Side-chain replacements in a minibinder against a TfoX N-terminal domain protein

The target was a TfoX N-terminal domain-containing protein from Euryarchaeota, and the sequence used may be just one domain of it.

Target sequence: MPFYTETESQQVREKFEEIVLPWPEVTKKKMFGSPTYSARGTIFAMLVNGGIILSQLDEAQKAALLSGTDAEYFVAHGRVIKKWVLIRIQDTGEVERFIPFIEASYHRAMK

The binder was a helical miniprotein of 63 residues.

Starting design: NRLTPKQRDDVEGDMFADLVQAGLAPEAIEPIVRKAARKYGLDGAQQAELREKAREFVRLMSR

The two are predicted to dock like this:
Amino acid sequence: MPFYTETESQQVREKFEEIVLPWPEVTKKKMFGSPTYSARGTIFAMLVNGGIILSQLDEAQKAALLSGTDAEYFVAHGRVIKKWVLIRIQDTGEVERFIPFIEASYHRAMK
Amino acid sequence: NRLTPKQRDDVEGDMFADLVQAGLAPEAIEPIVRKAARKYGLDGAQQAELREKAREFVRLMSR
Repeated sequence: MPFYTETESQQVREKFEEIVLPWPEVTKKKMFGSPTYSARGTIFAMLVNGGIILSQLDEAQKAALLSGTDAEYFVAHGRVIKKWVLIRIQDTGEVERFIPFIEASYHRAMK
Repeated sequence: NRLTPKQRDDVEGDMFADLVQAGLAPEAIEPIVRKAARKYGLDGAQQAELREKAREFVRLMSR
């Protein structure tokens, strides 16, 4: 079963892309059914049903998300992937709430 | 050697889950491609394409 479907996640994807695609050097590629977003050849975000995975946060940034929001480590088949933090998004209005963290992941990919 | 859109979604969804479960280890790619090939009846060209996608994904996510 794919982790992403347009049926469930199209609105969040459109809002996310409205924010990040104008940023310098951002490219989009669908990888294994999930939209992925890279800068300078490094993936900084990926969309799944239920939210946005950020893959380039440092430890302080991850801690801030995990302690201050509904974010959690991404779990696949019972395994925690500690590099990846899943931000929980229920509607498109919530995407803007996390722009500082999305930007942080992007900026680290740009380095 | 083309997968239909539905076949591609199914194959790639299975592989994504398996790659993530394997911790994105590069050595897991070949067993995962072969597992998908057995399940979906993939030919050599289809396997080669998926192998290269998996290598690229693992490399990009490990940076």

The site on the target combined strand residues, including K29, M31, I43 and M46, with loop residues, including F3, F32, A76, H77, I81 and W84. The binder met it mainly through its first and third helices. All structures and outcomes here were predicted by computation, and none was tested experimentally. Each mutant was made from, and compared with, the best design so far, called the working design.

The first mutant was A17L, in the first helix, where the alanine rested against target F3. Predicted affinity decreased. The leucine kept F3 and reached target A76 and H77, while binder F16 picked up target F74. The contacts did not explain the loss, a reminder that touching more of the target need not help.

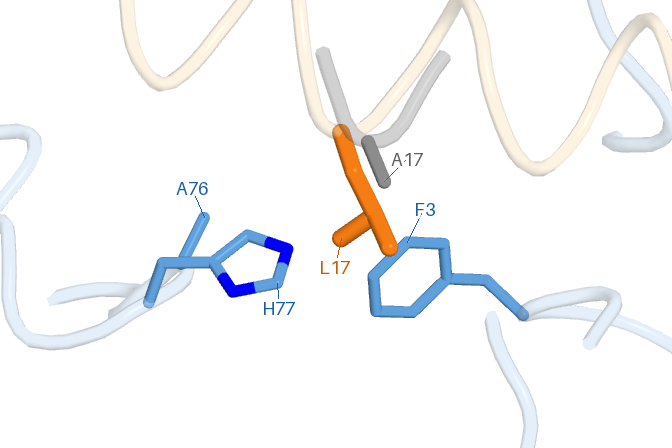
A17L beside target F3, A76 and H77, with the old side chain gray, the new one orange and target residues blue. These views use one predicted model apiece and draw its polar contacts as dashes; the description keeps to bonds found in a majority of the models.

R8N replaced a first-helix arginine that had no steady contact with the target. Predicted binding was essentially unchanged. The asparagine made no lasting contact either, so the position probably contributed little in this pose.

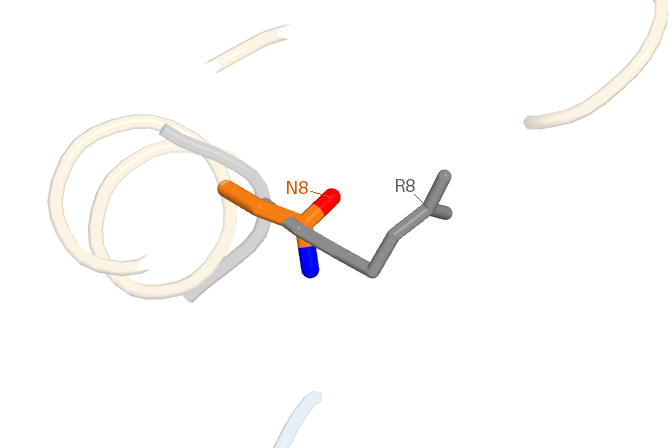
R8N, with no target residue near enough to be drawn.

In the third helix, L60Y exchanged a leucine that lay against target I43. The calculation disfavored this mutant. It could not be placed on the target with confidence, so there were no reliable contacts to read, though a large, rigid ring may have fitted poorly beside I43.

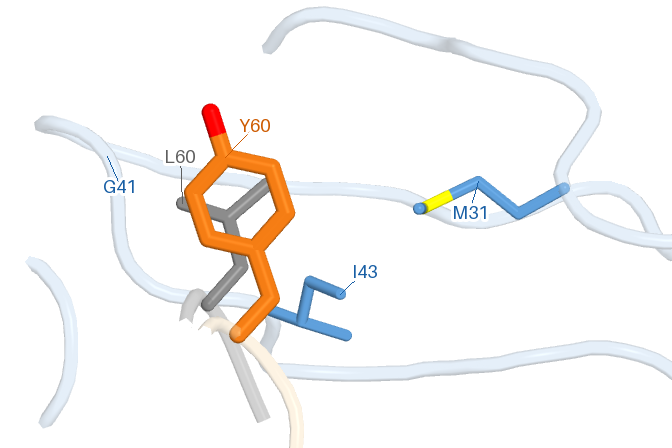
L60Y with target M31, G41 and I43.

E56N altered a third-helix glutamate that formed a salt bridge with target K29 and leaned on target M31. The mutant was expected to be a weaker binder, and its position on the target was uncertain. Asparagine is shorter and uncharged, so losing the pairing with the lysine was a plausible cause.

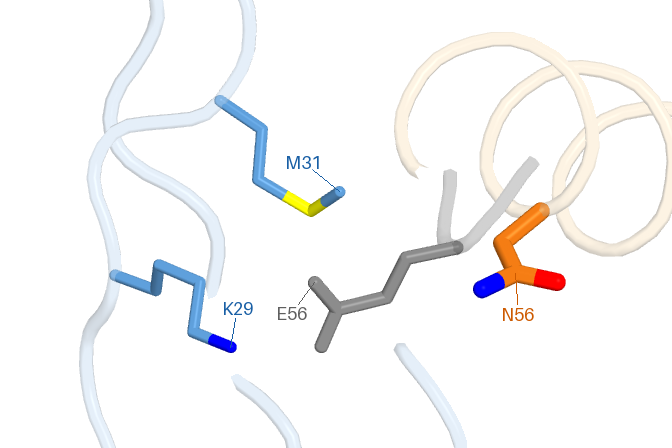
E56N with target K29 and M31.

F16V+K53D+M61L changed a phenylalanine nestled against target F3, F32 and M46, a lysine lying along target F32, and a methionine touching target I43 and W84. Predicted binding was reduced, and no dependable arrangement emerged. Shrinking F16 could have left a hollow in the interface, but the loss could not be assigned to any single replacement.

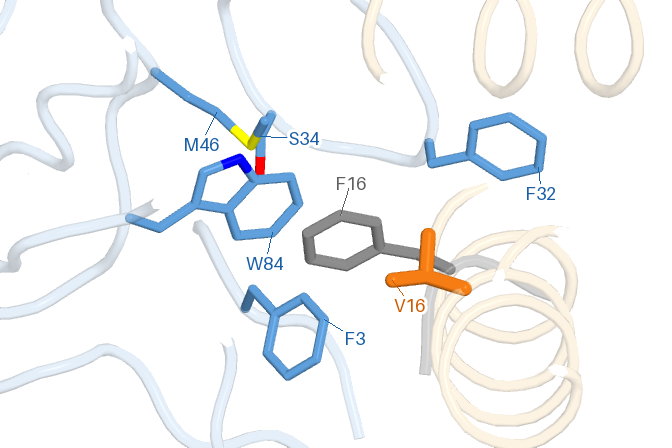
F16V with target F3, F32, S34, M46 and W84.

Next came E12F+A17Q+M61F. Beforehand, E12 touched target F32, A17 touched target F3, and M61 touched target I43 and W84. Predicted affinity fell sharply. The model found no convincing placement for the binder. Every new side chain was bulkier than the old one, so crowding was possible, but its source could not be identified.

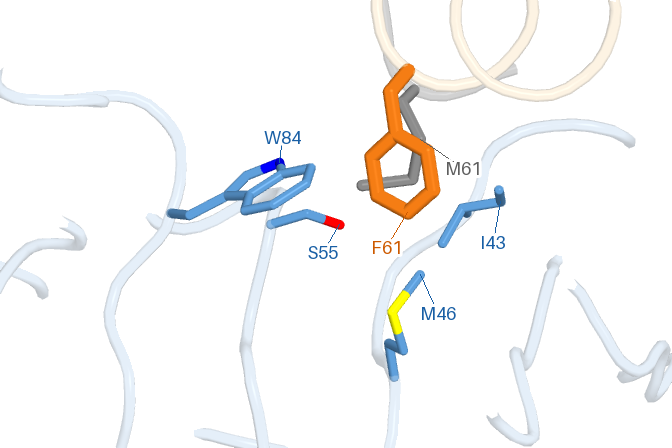
M61F with target I43, M46, S55 and W84.

D9G+E12F+L60E replaced an aspartate that only grazed target K30, the glutamate against target F32, and the leucine against target I43. This mutant was expected to be a much stronger binder and became the working design. F12 lay against F32, while E60 kept the I43 contact and added a salt bridge to target K29. G9 brushed target M1 and P2. Elsewhere, binder D10 gained a hydrogen bond to the backbone of target M1, and binder F16 reached target F74. An aromatic partner for F32 and another acid near K29 both made chemical sense, and glycine may have let the target's N-terminus approach, but the credit belonged to the combination. E12F had also been in the previous mutant, so it was no guarantee of improvement.

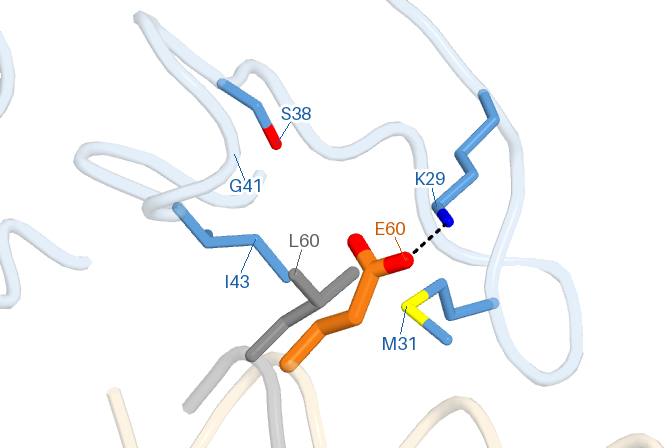
L60E with target K29, M31, S38, G41 and I43.

P5A+G13L+F57L was made on that new background. P5 had no steady target contact, G13 skimmed target M1, P2 and F3, and F57 pressed against target M31 and F32. The calculation strongly disfavored the mutant and left its docking unresolved. Added bulk at position 13 or the missing ring at position 57 could each have been responsible.

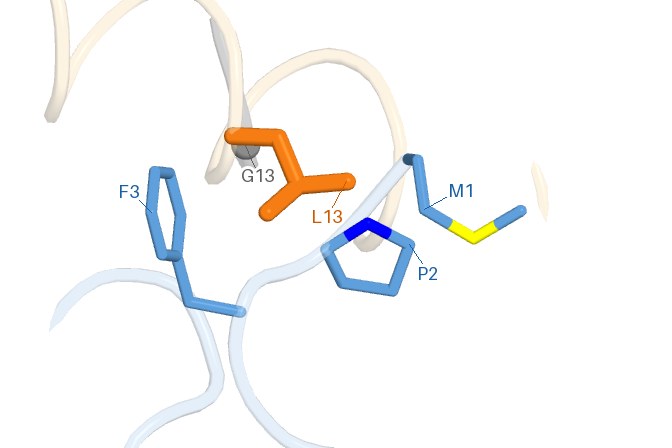
G13L, with the mutant laid onto the earlier design's pose, beside target M1, P2 and F3.

G23Y put a tyrosine in the loop after the first helix, where the glycine had only fleeting contact with target R79. Predicted binding was greatly reduced. The ring did settle against R79, but binder Q21 lost its backbone hydrogen bond to that residue. Glycine allows backbone angles that other residues find costly, so the tyrosine may have distorted the turn.

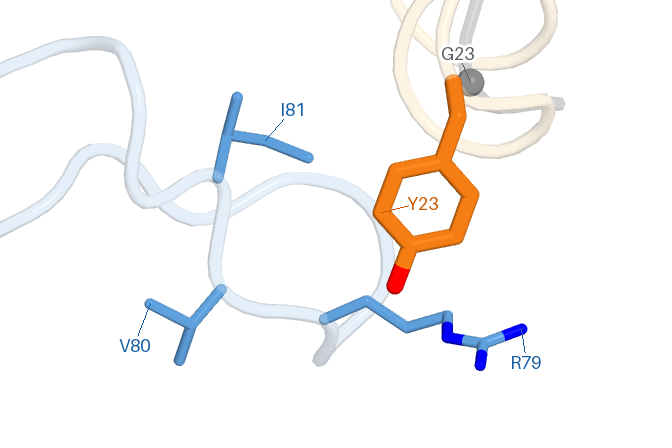
G23Y with target R79, V80 and I81.

D10A removed the first-helix carboxylate that hydrogen bonded to the backbone of target M1. Predicted affinity decreased steeply. The alanine made no stable contact with the target. Since this was the only replacement, it suggested that the aspartate helped hold the target's N-terminus against the binder, which a methyl group could not do in the same way.

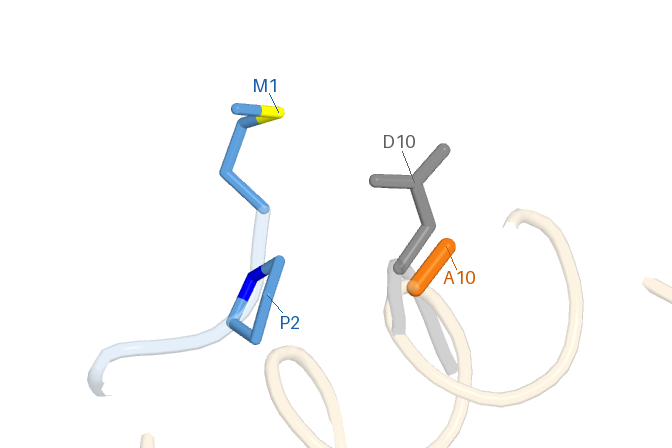
D10A with target M1 and P2.

F16R+A17R+L19H changed the middle of the first helix. In the working design, F16 sat among target F3, F32, M46, F74 and W84, A17 touched target F3 and H77, and L19 touched target F32. A far weaker binder was predicted. R16 stayed against F3 and F32 and hydrogen bonded to target S34 and the F32 backbone, but no longer reached M46, F74 or W84. H19 kept F32, whereas R17 held no steady contact. Binder D10 and Q21 lost their hydrogen bonds to target M1 and R79, and binder V20 left target A76. The new hydrogen bonds probably could not repay the cost of bringing charge into a nonpolar patch, though the replacements were not tested separately.

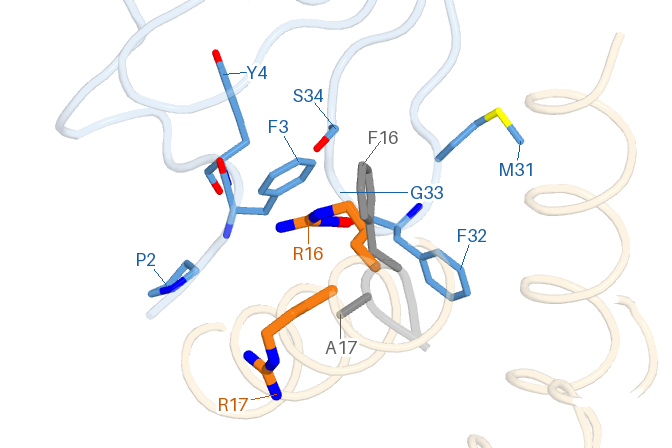
F16R and A17R with target P2, F3, Y4, M31, F32, G33 and S34.

F16V+Q21D+F57L replaced the same well-surrounded F16, a glutamine that touched target H77 and hydrogen bonded through its backbone to target R79, and the phenylalanine against target M31 and F32. Predicted affinity decreased, and the binder shifted on the target. V16 now met target A76, I81 and W84, L57 met target M31 and W84, and D21 formed a salt bridge with R79. Binder R8 and V11 moved onto target F32 and binder F12 onto target F3, while binder D10 lost its hydrogen bond and A17 lost its contacts. The two lost rings may have been holding the original alignment.

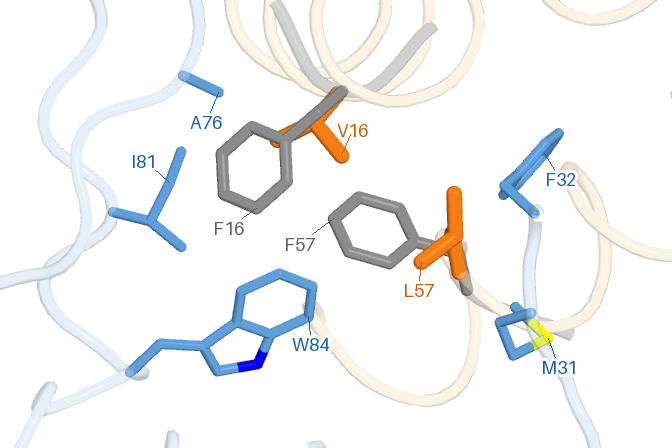
F16V and F57L, with the old binder laid onto the new pose, beside target M31, F32, A76, I81 and W84.

E56I returned to the glutamate paired with target K29 and resting on target M31. This replacement was disfavored by the calculation. The isoleucine made no salt bridge and only grazed M31. With a polar and a nonpolar substitute both faring worse, the long, negatively charged side chain seemed to be what suited this position, even with binder E60 available to K29.

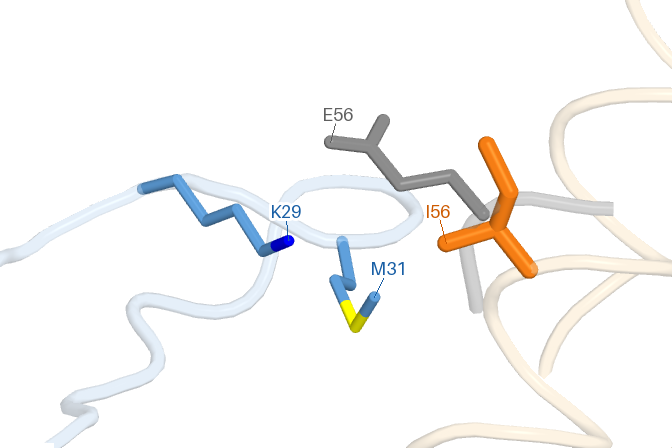
E56I with target K29 and M31.

Q21D was then tried alone, replacing the glutamine that lay against target H77 and made the backbone hydrogen bond to target R79. The mutant was expected to be a much weaker binder. The aspartate had only marginal contact with target A76, H77 and R79, and the salt bridge seen in the shifted pose did not appear. It may have been too short to lie against H77 as glutamine did, and a nearby arginine did not ensure a charge pair.

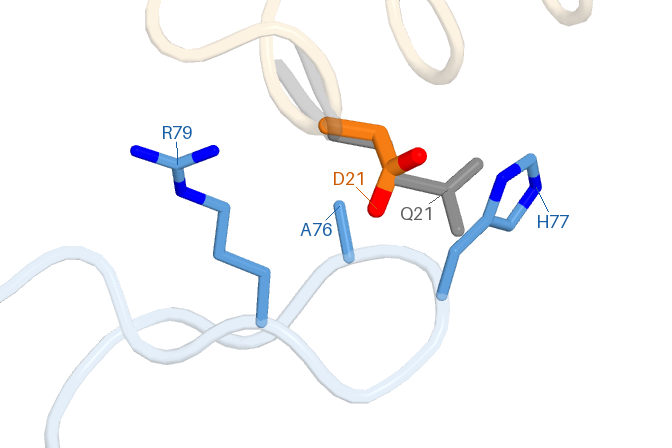
Q21D with target A76, H77 and R79.

F12E+F16Y+E56N restored the original glutamate at the position against target F32, added a hydroxyl to the ring among target F3, F32, M46, F74 and W84, and removed the acid paired with target K29. Predicted binding dropped markedly, with no trustworthy model of the complex. E56N had already been disfavored alone in the starting design, so the result could not show what the other replacements cost.

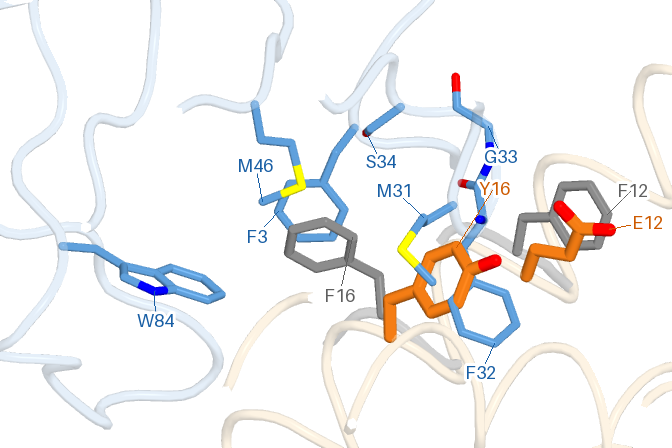
F16Y and F12E, with the mutant laid onto the earlier design's pose, beside target F3, M31, F32, G33, S34, M46 and W84.

M61L exchanged a third-helix methionine that touched target I43, M46 and W84 and made a backbone hydrogen bond to target K83. Predicted binding improved, and this mutant became the working design. The leucine kept the same nonpolar partners, though the hydrogen bond was no longer seen. The contacts alone did not explain the gain, but leucine is less flexible and may have filled the space at a lower cost in lost motion. The same replacement had been part of the disfavored F16V+K53D+M61L, showing how a group can hide a useful change.

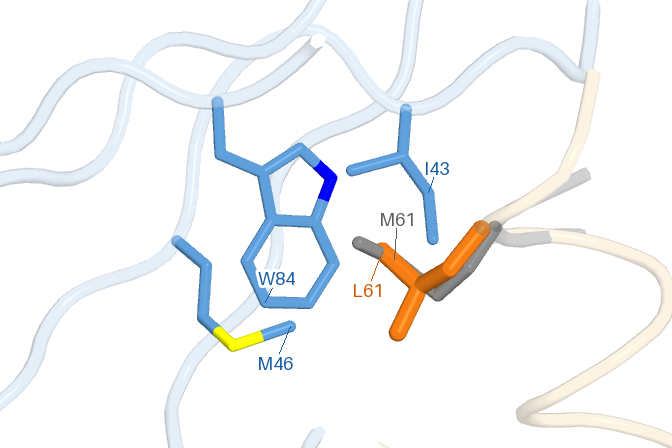
M61L with target I43, M46 and W84.

G13L was tested by itself, at the glycine lying just within reach of target M1, P2 and F3. Predicted affinity decreased greatly, and the binder could not be reliably positioned. The target's N-terminus probably passed too close to the helix to leave room for leucine, which would also fit the result for P5A+G13L+F57L.

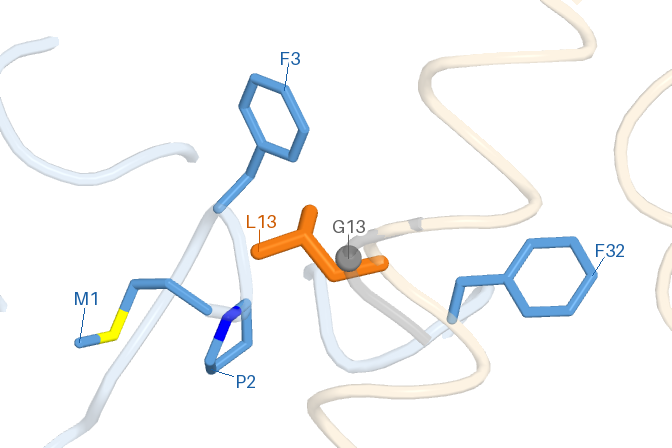
G13L, with the mutant laid onto the earlier design's pose, beside target M1, P2, F3 and F32.

The best design overall carried D9G+E12F+L60E+M61L. It was expected to be a much stronger binder than the starting design, and its interface was modelled with confidence.

Final design: NRLTPKQRGDVFGDMFADLVQAGLAPEAIEPIVRKAARKYGLDGAQQAELREKAREFVRELSR

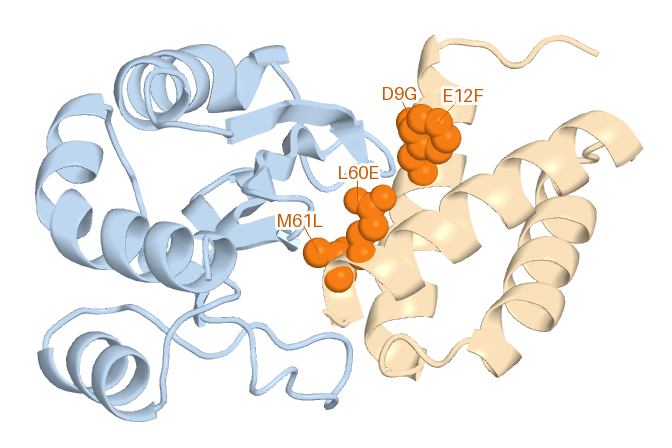
The whole final complex, with the target pale blue, the binder pale orange and side chains that differ from the start shown as orange spheres.

The predictions favored a nonpolar center bordered by well-placed polar groups. Binder F12, M15, L19, K53 and F57 gathered around target F32, and binder F16 lay against target F3, F32, M46 and F74, although the rings at 12, 16 and 57 were only ever changed alongside other residues. Binder V20 covered target A76, I81 and W84, and leucine was preferred to methionine at position 61, against target I43, M46 and W84. At the edges, the calculation favored glutamate at 56 for target K29, joined by E60 as part of the improved combination, aspartate at 10 for the target M1 backbone, and glutamine at 21 beside target H77. Binder R63 hydrogen bonded to target G41, T42, Q56 and K83 but was never varied. The changes to avoid, by these predictions, were bulky residues in place of binder G13, A17 or G23, tyrosine at 60, aspartate at 21, and loss of the acid at 10 or 56.